The target is a bacterial rhodanese-related sulfurtransferase, and the binder is a nanobody. The site is mostly loops, with some helical residues and a little strand, and it mixes greasy side chains with charged ones.

Target sequence: MKTITRDELKRMNDMEHRDFVLINVLPKDAFNEQHIRTSINIPLESDDFIKKVELVAGDKERDIVVYCASTDCDASPKAAKKLEKAGFSNIYDYEGGTKDWFKQKSAA

Starting nanobody: QVQLVESGGGLVQPRGSLRLSCAASGFTYPPLYMSWYRQAPGKEREMVSTIDILGTEINYSDSVKGRFTISRDNAKNTVYLHMNSLKPEDTAVYYCNADNSGFRPWGQGTQVTVSS

Predicted complex (target, then binder):
Amino acid sequence: MKTITRDELKRMNDMEHRDFVLINVLPKDAFNEQHIRTSINIPLESDDFIKKVELVAGDKERDIVVYCASTDCDASPKAAKKLEKAGFSNIYDYEGGTKDWFKQKSAA
Amino acid sequence: QVQLVESGGGLVQPRGSLRLSCAASGFTYPPLYMSWYRQAPGKEREMVSTIDILGTEINYSDSVKGRFTISRDNAKNTVYLHMNSLKPEDTAVYYCNADNSGFRPWGQGTQVTVSS
């Protein structure tokens, strides 16, 4: 399973013609409270998780980034592993999650 | 080539209805978000409504809530805006937009005119 940093995700999200899907795997209530713009909510506990991801991505070769709340959240690594077992070939886990994405800037 | 083509605009009486369509073509995958914006003469373009690819995240501006309904048909790669209870202040050019991770193409717009 591959991982991706905040800076890498920001570049992917800003690139013209960059073709990827960003998936928040938390429950809908957590997604509604806070999420990365352009992400789609597909909770890991959804009955049709794999089917919904395939519908959103269009095929199993598309670049897909999954994330949840923080490095302490195991939903995104579990989602990534489940997708890889289902044959998705380009799965990335953004381990830092919404906590990392929305943190106040760190003084350099 | 990616294209977004709006249609369905026209002249309508106050309290009337219109249904706008936006056909998207040239995308390898359906856009994750599709939106309607509008621009009245002399004003900035403003968001009207947005819908995600699953149809589960739907938003409306306060000025159209309860009167407009957005929907999409992913098999046809088309988004719709059903506009009810139209008012003269809804007069604008309506633009379709797709948001696909930083790539945000626009249509050329369709005119909606509500007589005063």

Residues are numbered sequentially along each chain, without an antibody numbering scheme. Every structure and binding effect here is computed; none is measured. Each mutant is built on the running best and compared with it.

## Mutant 1: Tyr33Gly

Problem: What happens when Tyr33, in the binder's CDR1, loses its side chain?

Solution: Tyr33Gly ranks worse. The tyrosine rests on target Thr38 and Ile40 and hydrogen-bonds to the Ser39 backbone. Glycine has no side chain to do either, and no reliable binding mode emerges.

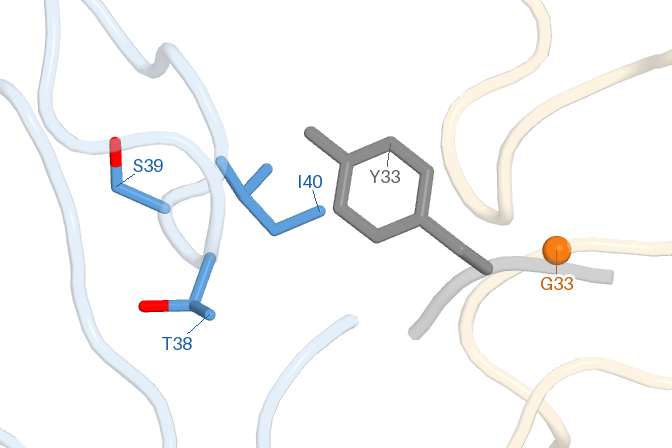
Tyr33Gly beside target Thr38, Ser39 and Ile40, with the old side chain gray, the new one orange and target residues blue. These views use one predicted model apiece and draw its polar contacts as dashes; the text counts only contacts that most of the models share.

## Mutant 2: Tyr29Phe

Problem: How does Tyr29Phe, which removes a CDR1 hydroxyl, fare?

Solution: It is expected to reduce affinity sharply. Tyr29 lies against target Asp19, Ala57, Gly58, Asp59 and Arg62, hydrogen-bonding to Asp59. Phenylalanine keeps the ring, yet the model cannot place the binder confidently, suggesting that the hydroxyl matters.

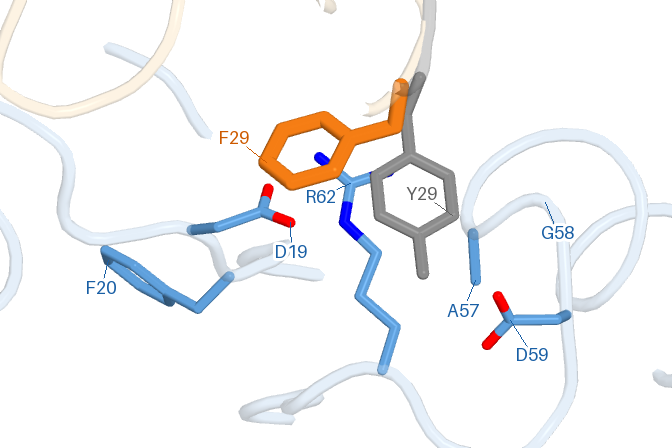
Tyr29Phe overlaid on the earlier pose, near target Asp19, Asp59 and Arg62.

## Mutant 3: Tyr29Arg, Tyr33Leu, Phe103Gln

Problem: What do Tyr29Arg and Tyr33Leu in CDR1 do alongside Phe103Gln in CDR3?

Solution: The trio underperforms in silico, and its placement is uncertain. Both tyrosines give up their rings and hydroxyls, whereas Phe103 only grazes target Glu16 to begin with. The three effects cannot be separated.

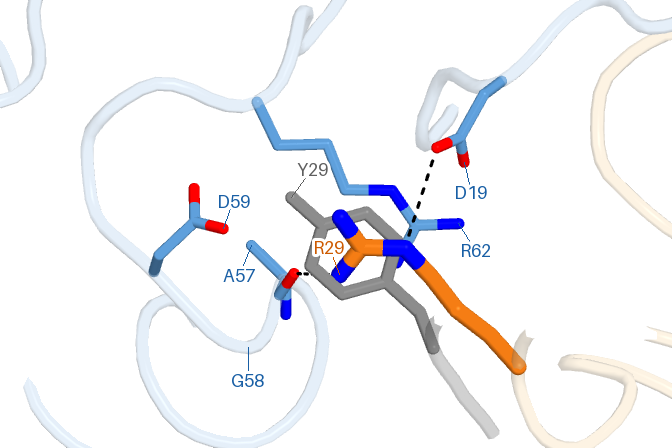
Tyr29Arg near target Asp19, Asp59 and Arg62.

## Mutant 4: Tyr29Phe, Arg104Leu

Problem: What if Tyr29Phe is paired with Arg104Leu in CDR3?

Solution: The pair ranks far lower. Leucine removes a positive charge that sits close to target Arg37, but any relief fails to restore a dependable pose. Tyr29Phe alone does similar damage, so this says little about position 104.

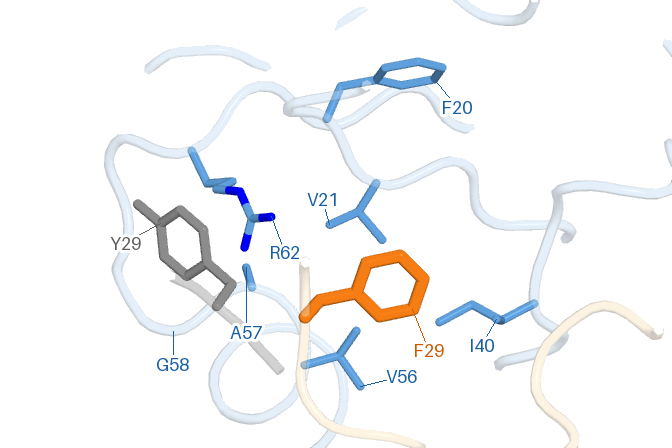
Tyr29Phe near target Val56, Ala57, Gly58 and Arg62.

## Mutant 5: Ser101Gly

Problem: How does CDR3 respond to Ser101Gly?

Solution: The substitution is expected to enhance affinity and joins the running best. Serine leans on target Phe20, while glycine only brushes Asn13, Arg37 and Thr38. These contacts do not explain the gain; perhaps glycine lets the loop settle more comfortably.

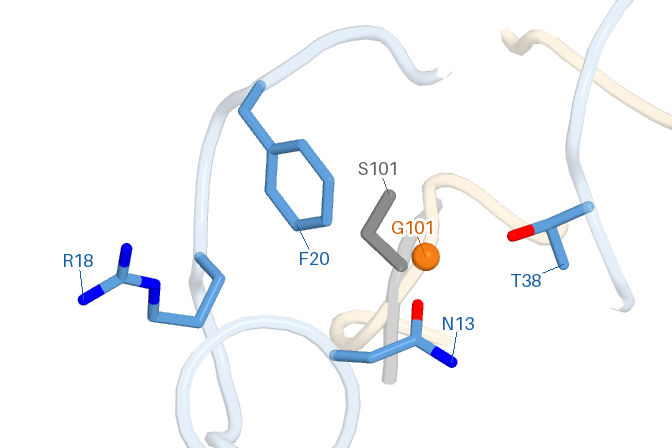
Ser101Gly near target Asn13, Phe20 and Thr38.

## Mutant 6: Gly102Leu

Problem: What does Gly102Leu do at the next CDR3 position?

Solution: It ranks worse. Glycine skims target Asn13, Met15 and Glu16, whereas leucine presses against His17 and Arg18. A greasy side chain may suit these polar neighbours poorly, or the loop may need glycine's flexibility.

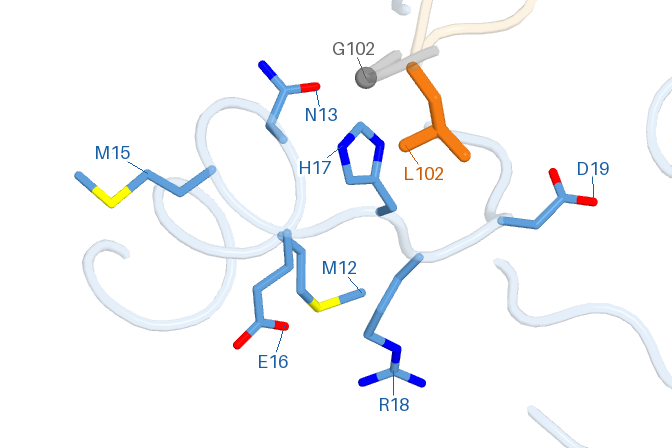
Gly102Leu beside target Asn13, His17 and Arg18.

## Mutant 7: Gly101Met

Problem: How does a long side chain, Gly101Met, fare in the same loop?

Solution: This mutant is expected to be a weaker binder. Methionine trades glycine's light contacts for a graze of target Arg18. Elsewhere, binder Tyr33 leaves target Thr38, binder Leu54 shifts from Ile40 to Leu55, and binder Asp52 meets Ile40. With glycine beating both serine and methionine, position 101 seems to favor minimal bulk.

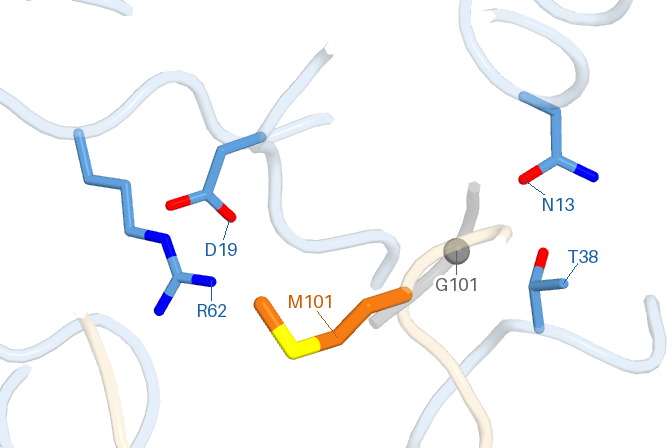
Gly101Met near target Asn13, Asp19, Thr38 and Arg62.

## Mutant 8: Ile53Val

Problem: Does Ile53Val, one carbon shorter, matter in CDR2?

Solution: The ranking is essentially unchanged, and the running best keeps isoleucine. Both branched side chains nestle against target Ile40 and Val56, so either appears to satisfy this hydrophobic patch.

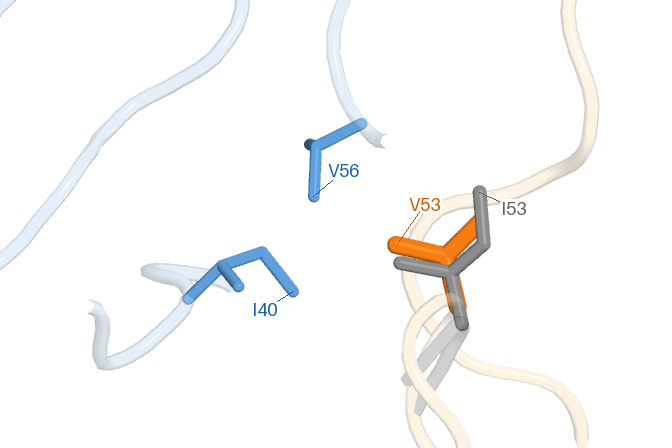
Ile53Val against target Ile40 and Val56.

## Mutant 9: Tyr29Gly

Problem: What follows from Tyr29Gly in CDR1?

Solution: It underperforms badly in silico. Glycine offers neither a ring for target Ala57, Gly58, Asp59 and Arg62 nor a hydroxyl for Asp59, and the model finds no convincing way to dock the binder.

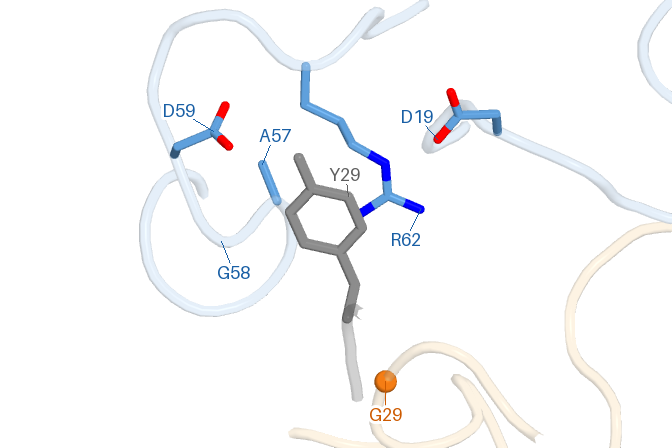
Tyr29Gly near target Ala57, Gly58, Asp59 and Arg62.

## Mutant 10: Phe103Gly

Problem: What is the effect of Phe103Gly in CDR3?

Solution: The mutant ranks lower, with no trustworthy pose. Phe103 makes only glancing contact with target His17, which hardly accounts for this. A third consecutive glycine may leave the loop too floppy.

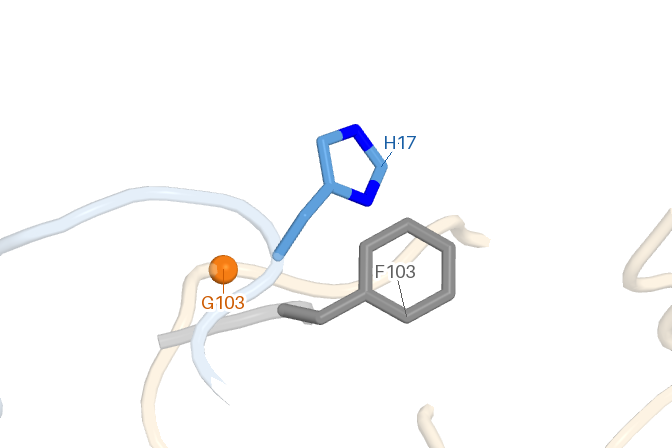
Phe103Gly overlaid on the earlier pose, near target His17.

## Mutant 11: Asp52Thr

Problem: How does Asp52Thr, which removes a CDR2 charge, fare?

Solution: A large drop in affinity is predicted, and the binder's position becomes uncertain. The aspartate scarcely reaches target Ile40, so contacts give no explanation. It may help shape its own loop.

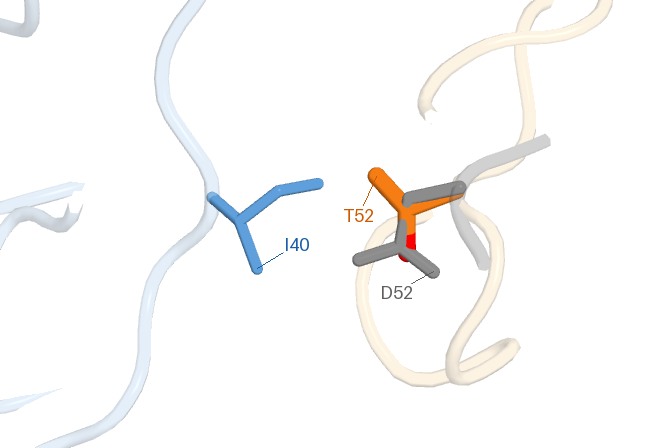
Asp52Thr beside target Ile40.

## Mutant 12: Asp99Ile

Problem: What happens when Asp99Ile swaps a CDR3 acid for a hydrophobic residue?

Solution: It outperforms the running best in silico and replaces it. A salt bridge to target Arg37 gives way to packing on Thr38. Binder Leu32 gains contact with target Val21, and binder Asn100 and Gly101 hydrogen-bond to target Arg62 and the Phe20 backbone, respectively. Binder Tyr33 loses Thr38, and Leu54 loses Ile40. Salt bridges carry a cost in shedding water, so this resettled fit may be worth more.

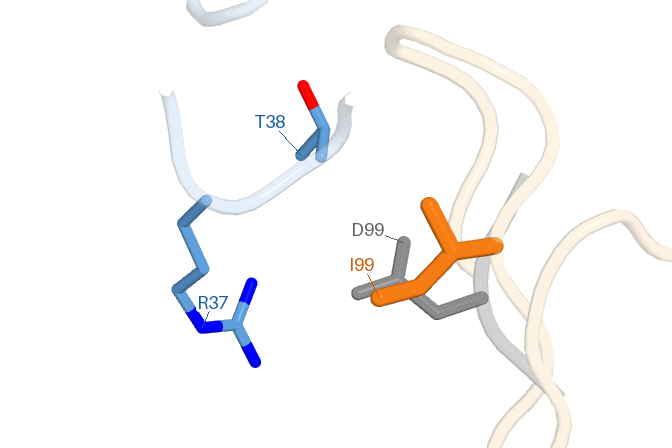
Asp99Ile beside target Arg37 and Thr38.

## Mutant 13: Tyr33Trp

Problem: How does the larger ring of Tyr33Trp fare in CDR1?

Solution: It ranks higher and is carried forward. Like tyrosine, tryptophan lies on target Ile40 and hydrogen-bonds to the Ser39 backbone. The unchanged partners leave the gain unexplained, though a broader ring may cover more surface.

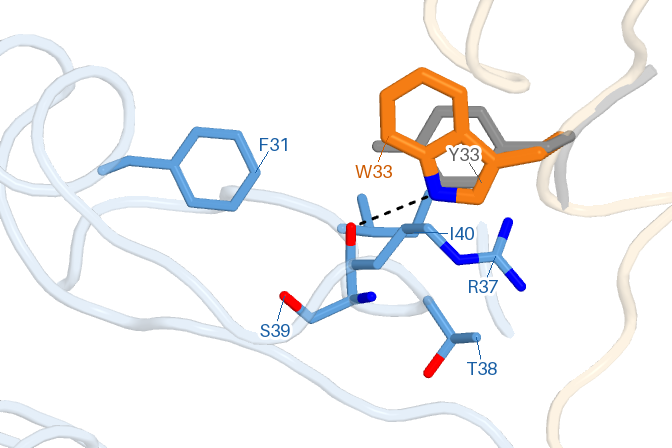
Tyr33Trp near target Thr38, Ser39 and Ile40.

## Mutant 14: Tyr29Glu

Problem: What does a negative charge, Tyr29Glu, do in CDR1?

Solution: It is expected to be a much weaker binder. Glutamate touches target Gly58 and Arg62, but replaces the hydrogen bond to Asp59 with a nearby like charge, which probably repels.

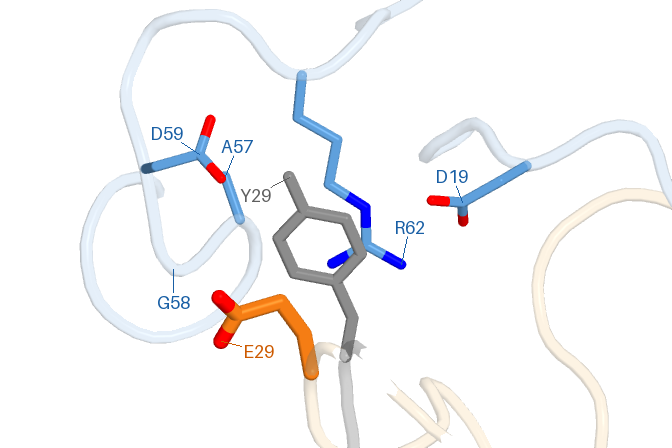
Tyr29Glu near target Gly58, Asp59 and Arg62.

## Mutant 15: Tyr29Lys

Problem: What about the opposite charge, Tyr29Lys?

Solution: This too ranks far worse. Lysine forms a salt bridge with target Asp59 and lies along Ala57, Gly58 and Arg62. Complementary charge apparently cannot replace a rigid ring tipped with a hydroxyl.

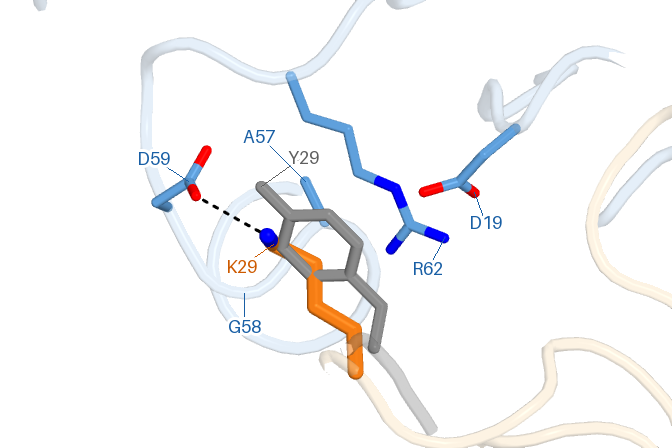
Tyr29Lys near target Ala57, Asp59 and Arg62.

## Mutant 16: Leu32Val, Glu57Thr

Problem: How do Leu32Val in CDR1 and Glu57Thr in CDR2 fare together?

Solution: The pair is expected to enhance affinity and becomes the running best. Valine keeps leucine's hydrophobic partners, target Val21 and Ile40, and adds Val56. Threonine touches target Phe31 more lightly than glutamate. Binder Asp52 and Leu54 take over from Trp33 on target Ile40, and binder Gly102 gains a backbone hydrogen bond to His17. Neither substitution can be credited alone.

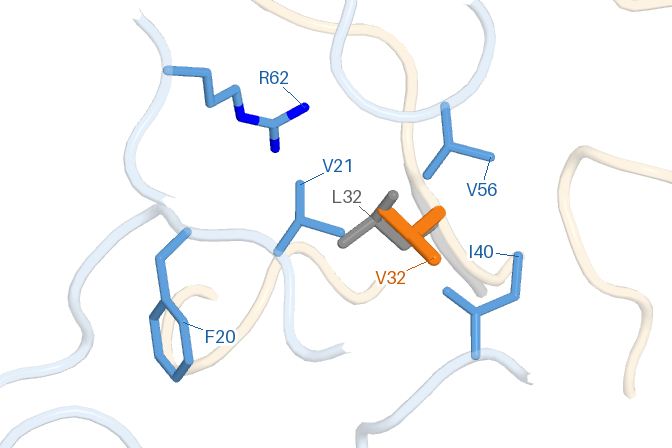
Leu32Val beside target Val21, Ile40 and Val56.

## Mutant 17: Val32Leu, Asn100Gly, Phe103His

Problem: What if Val32Leu restores leucine while CDR3 receives Asn100Gly and Phe103His?

Solution: The combination ranks better, and all three carry forward. Leucine retains target Val21 and Ile40 but drops Val56. Positions 100 and 103 lose steady contact, giving up hydrogen bonds to target Arg62 and the Arg18 backbone, plus packing on Asp19. Binder Gly101 releases Phe20, and Asp52 and Leu54 leave Ile40.

In exchange, binder Tyr29 reaches target Gly58, while binder Trp33 packs against Thr38 and hydrogen-bonds to its backbone. A better-seated CDR1 may outweigh the losses, but no substitution is isolated.

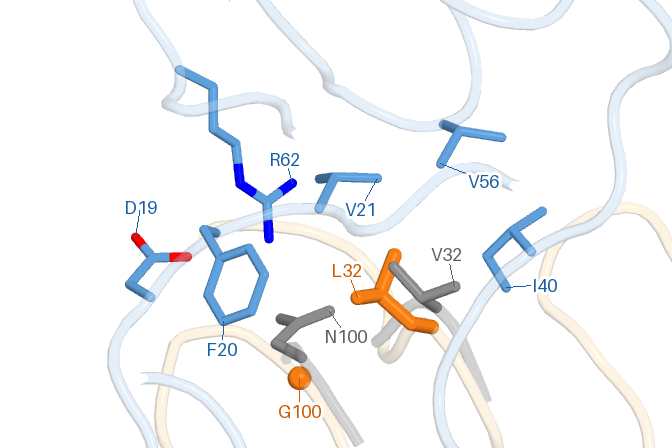
Val32Leu and Asn100Gly near target Val21, Ile40, Val56 and Arg62.

## Mutant 18: Tyr29Ser

Problem: How does Tyr29Ser, a hydroxyl without the ring, fare?

Solution: It is expected to reduce affinity and is not kept. Serine, presumably too short, holds none of tyrosine's contacts with target Gly58, Asp59 and Arg62. Binder Thr57 gains contact with target Phe31, but binder Ile99 loses Thr38, and Arg104 loses a hydrogen bond to Asn13.

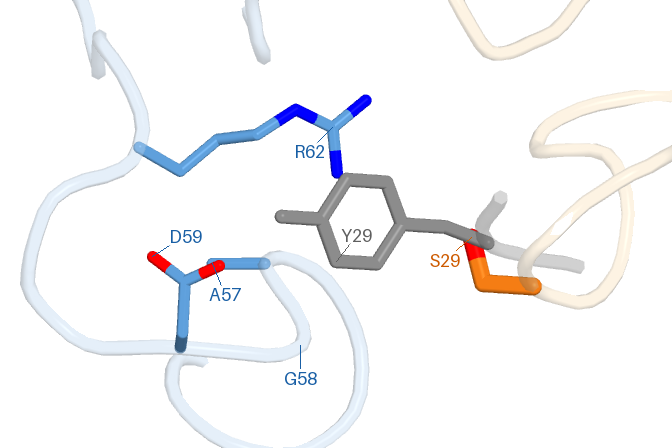
Tyr29Ser near target Gly58, Asp59 and Arg62.

## The overall best

Mutant 17 ranks far better than the start and has a confidently predicted interface. It carries Tyr33Trp, Glu57Thr, Asp99Ile, Asn100Gly, Ser101Gly and Phe103His.

Final nanobody: QVQLVESGGGLVQPRGSLRLSCAASGFTYPPLWMSWYRQAPGKEREMVSTIDILGTTINYSDSVKGRFTISRDNAKNTVYLHMNSLKPEDTAVYYCNAIGGGHRPWGQGTQVTVSS

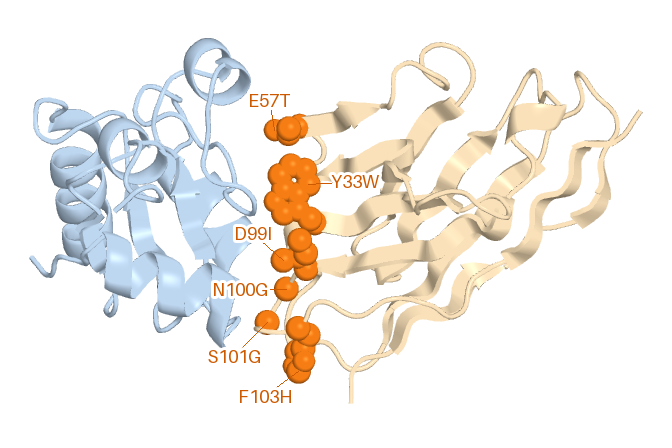
The final complex, with the target pale blue, the binder pale orange and side chains that differ from the start as orange spheres.

## What this target wants

Above all, the predictions favor tyrosine at binder position 29, with its ring against target Gly58, Asp59 and Arg62 and its hydroxyl bonded to Asp59. At position 33 they favor a large aromatic hydrogen-bond donor, with tryptophan covering target Thr38 and Ile40.

Aliphatic side chains at binder positions 32, 53 and 54 cover the hydrophobic patch of target Val21, Ile40, Ile42 and Val56. At 99, isoleucine against target Thr38 is preferred to a salt bridge with Arg37. Binder Arg104 hydrogen-bonds to target Asn13 despite the nearby charge of Arg37, though its value is never tested alone.

The predictions favor keeping glycine at 101 and 102 and aspartate at 52. They argue against replacing Tyr29, adding bulk at 101 or 102, and stripping position 33 or 103 down to glycine.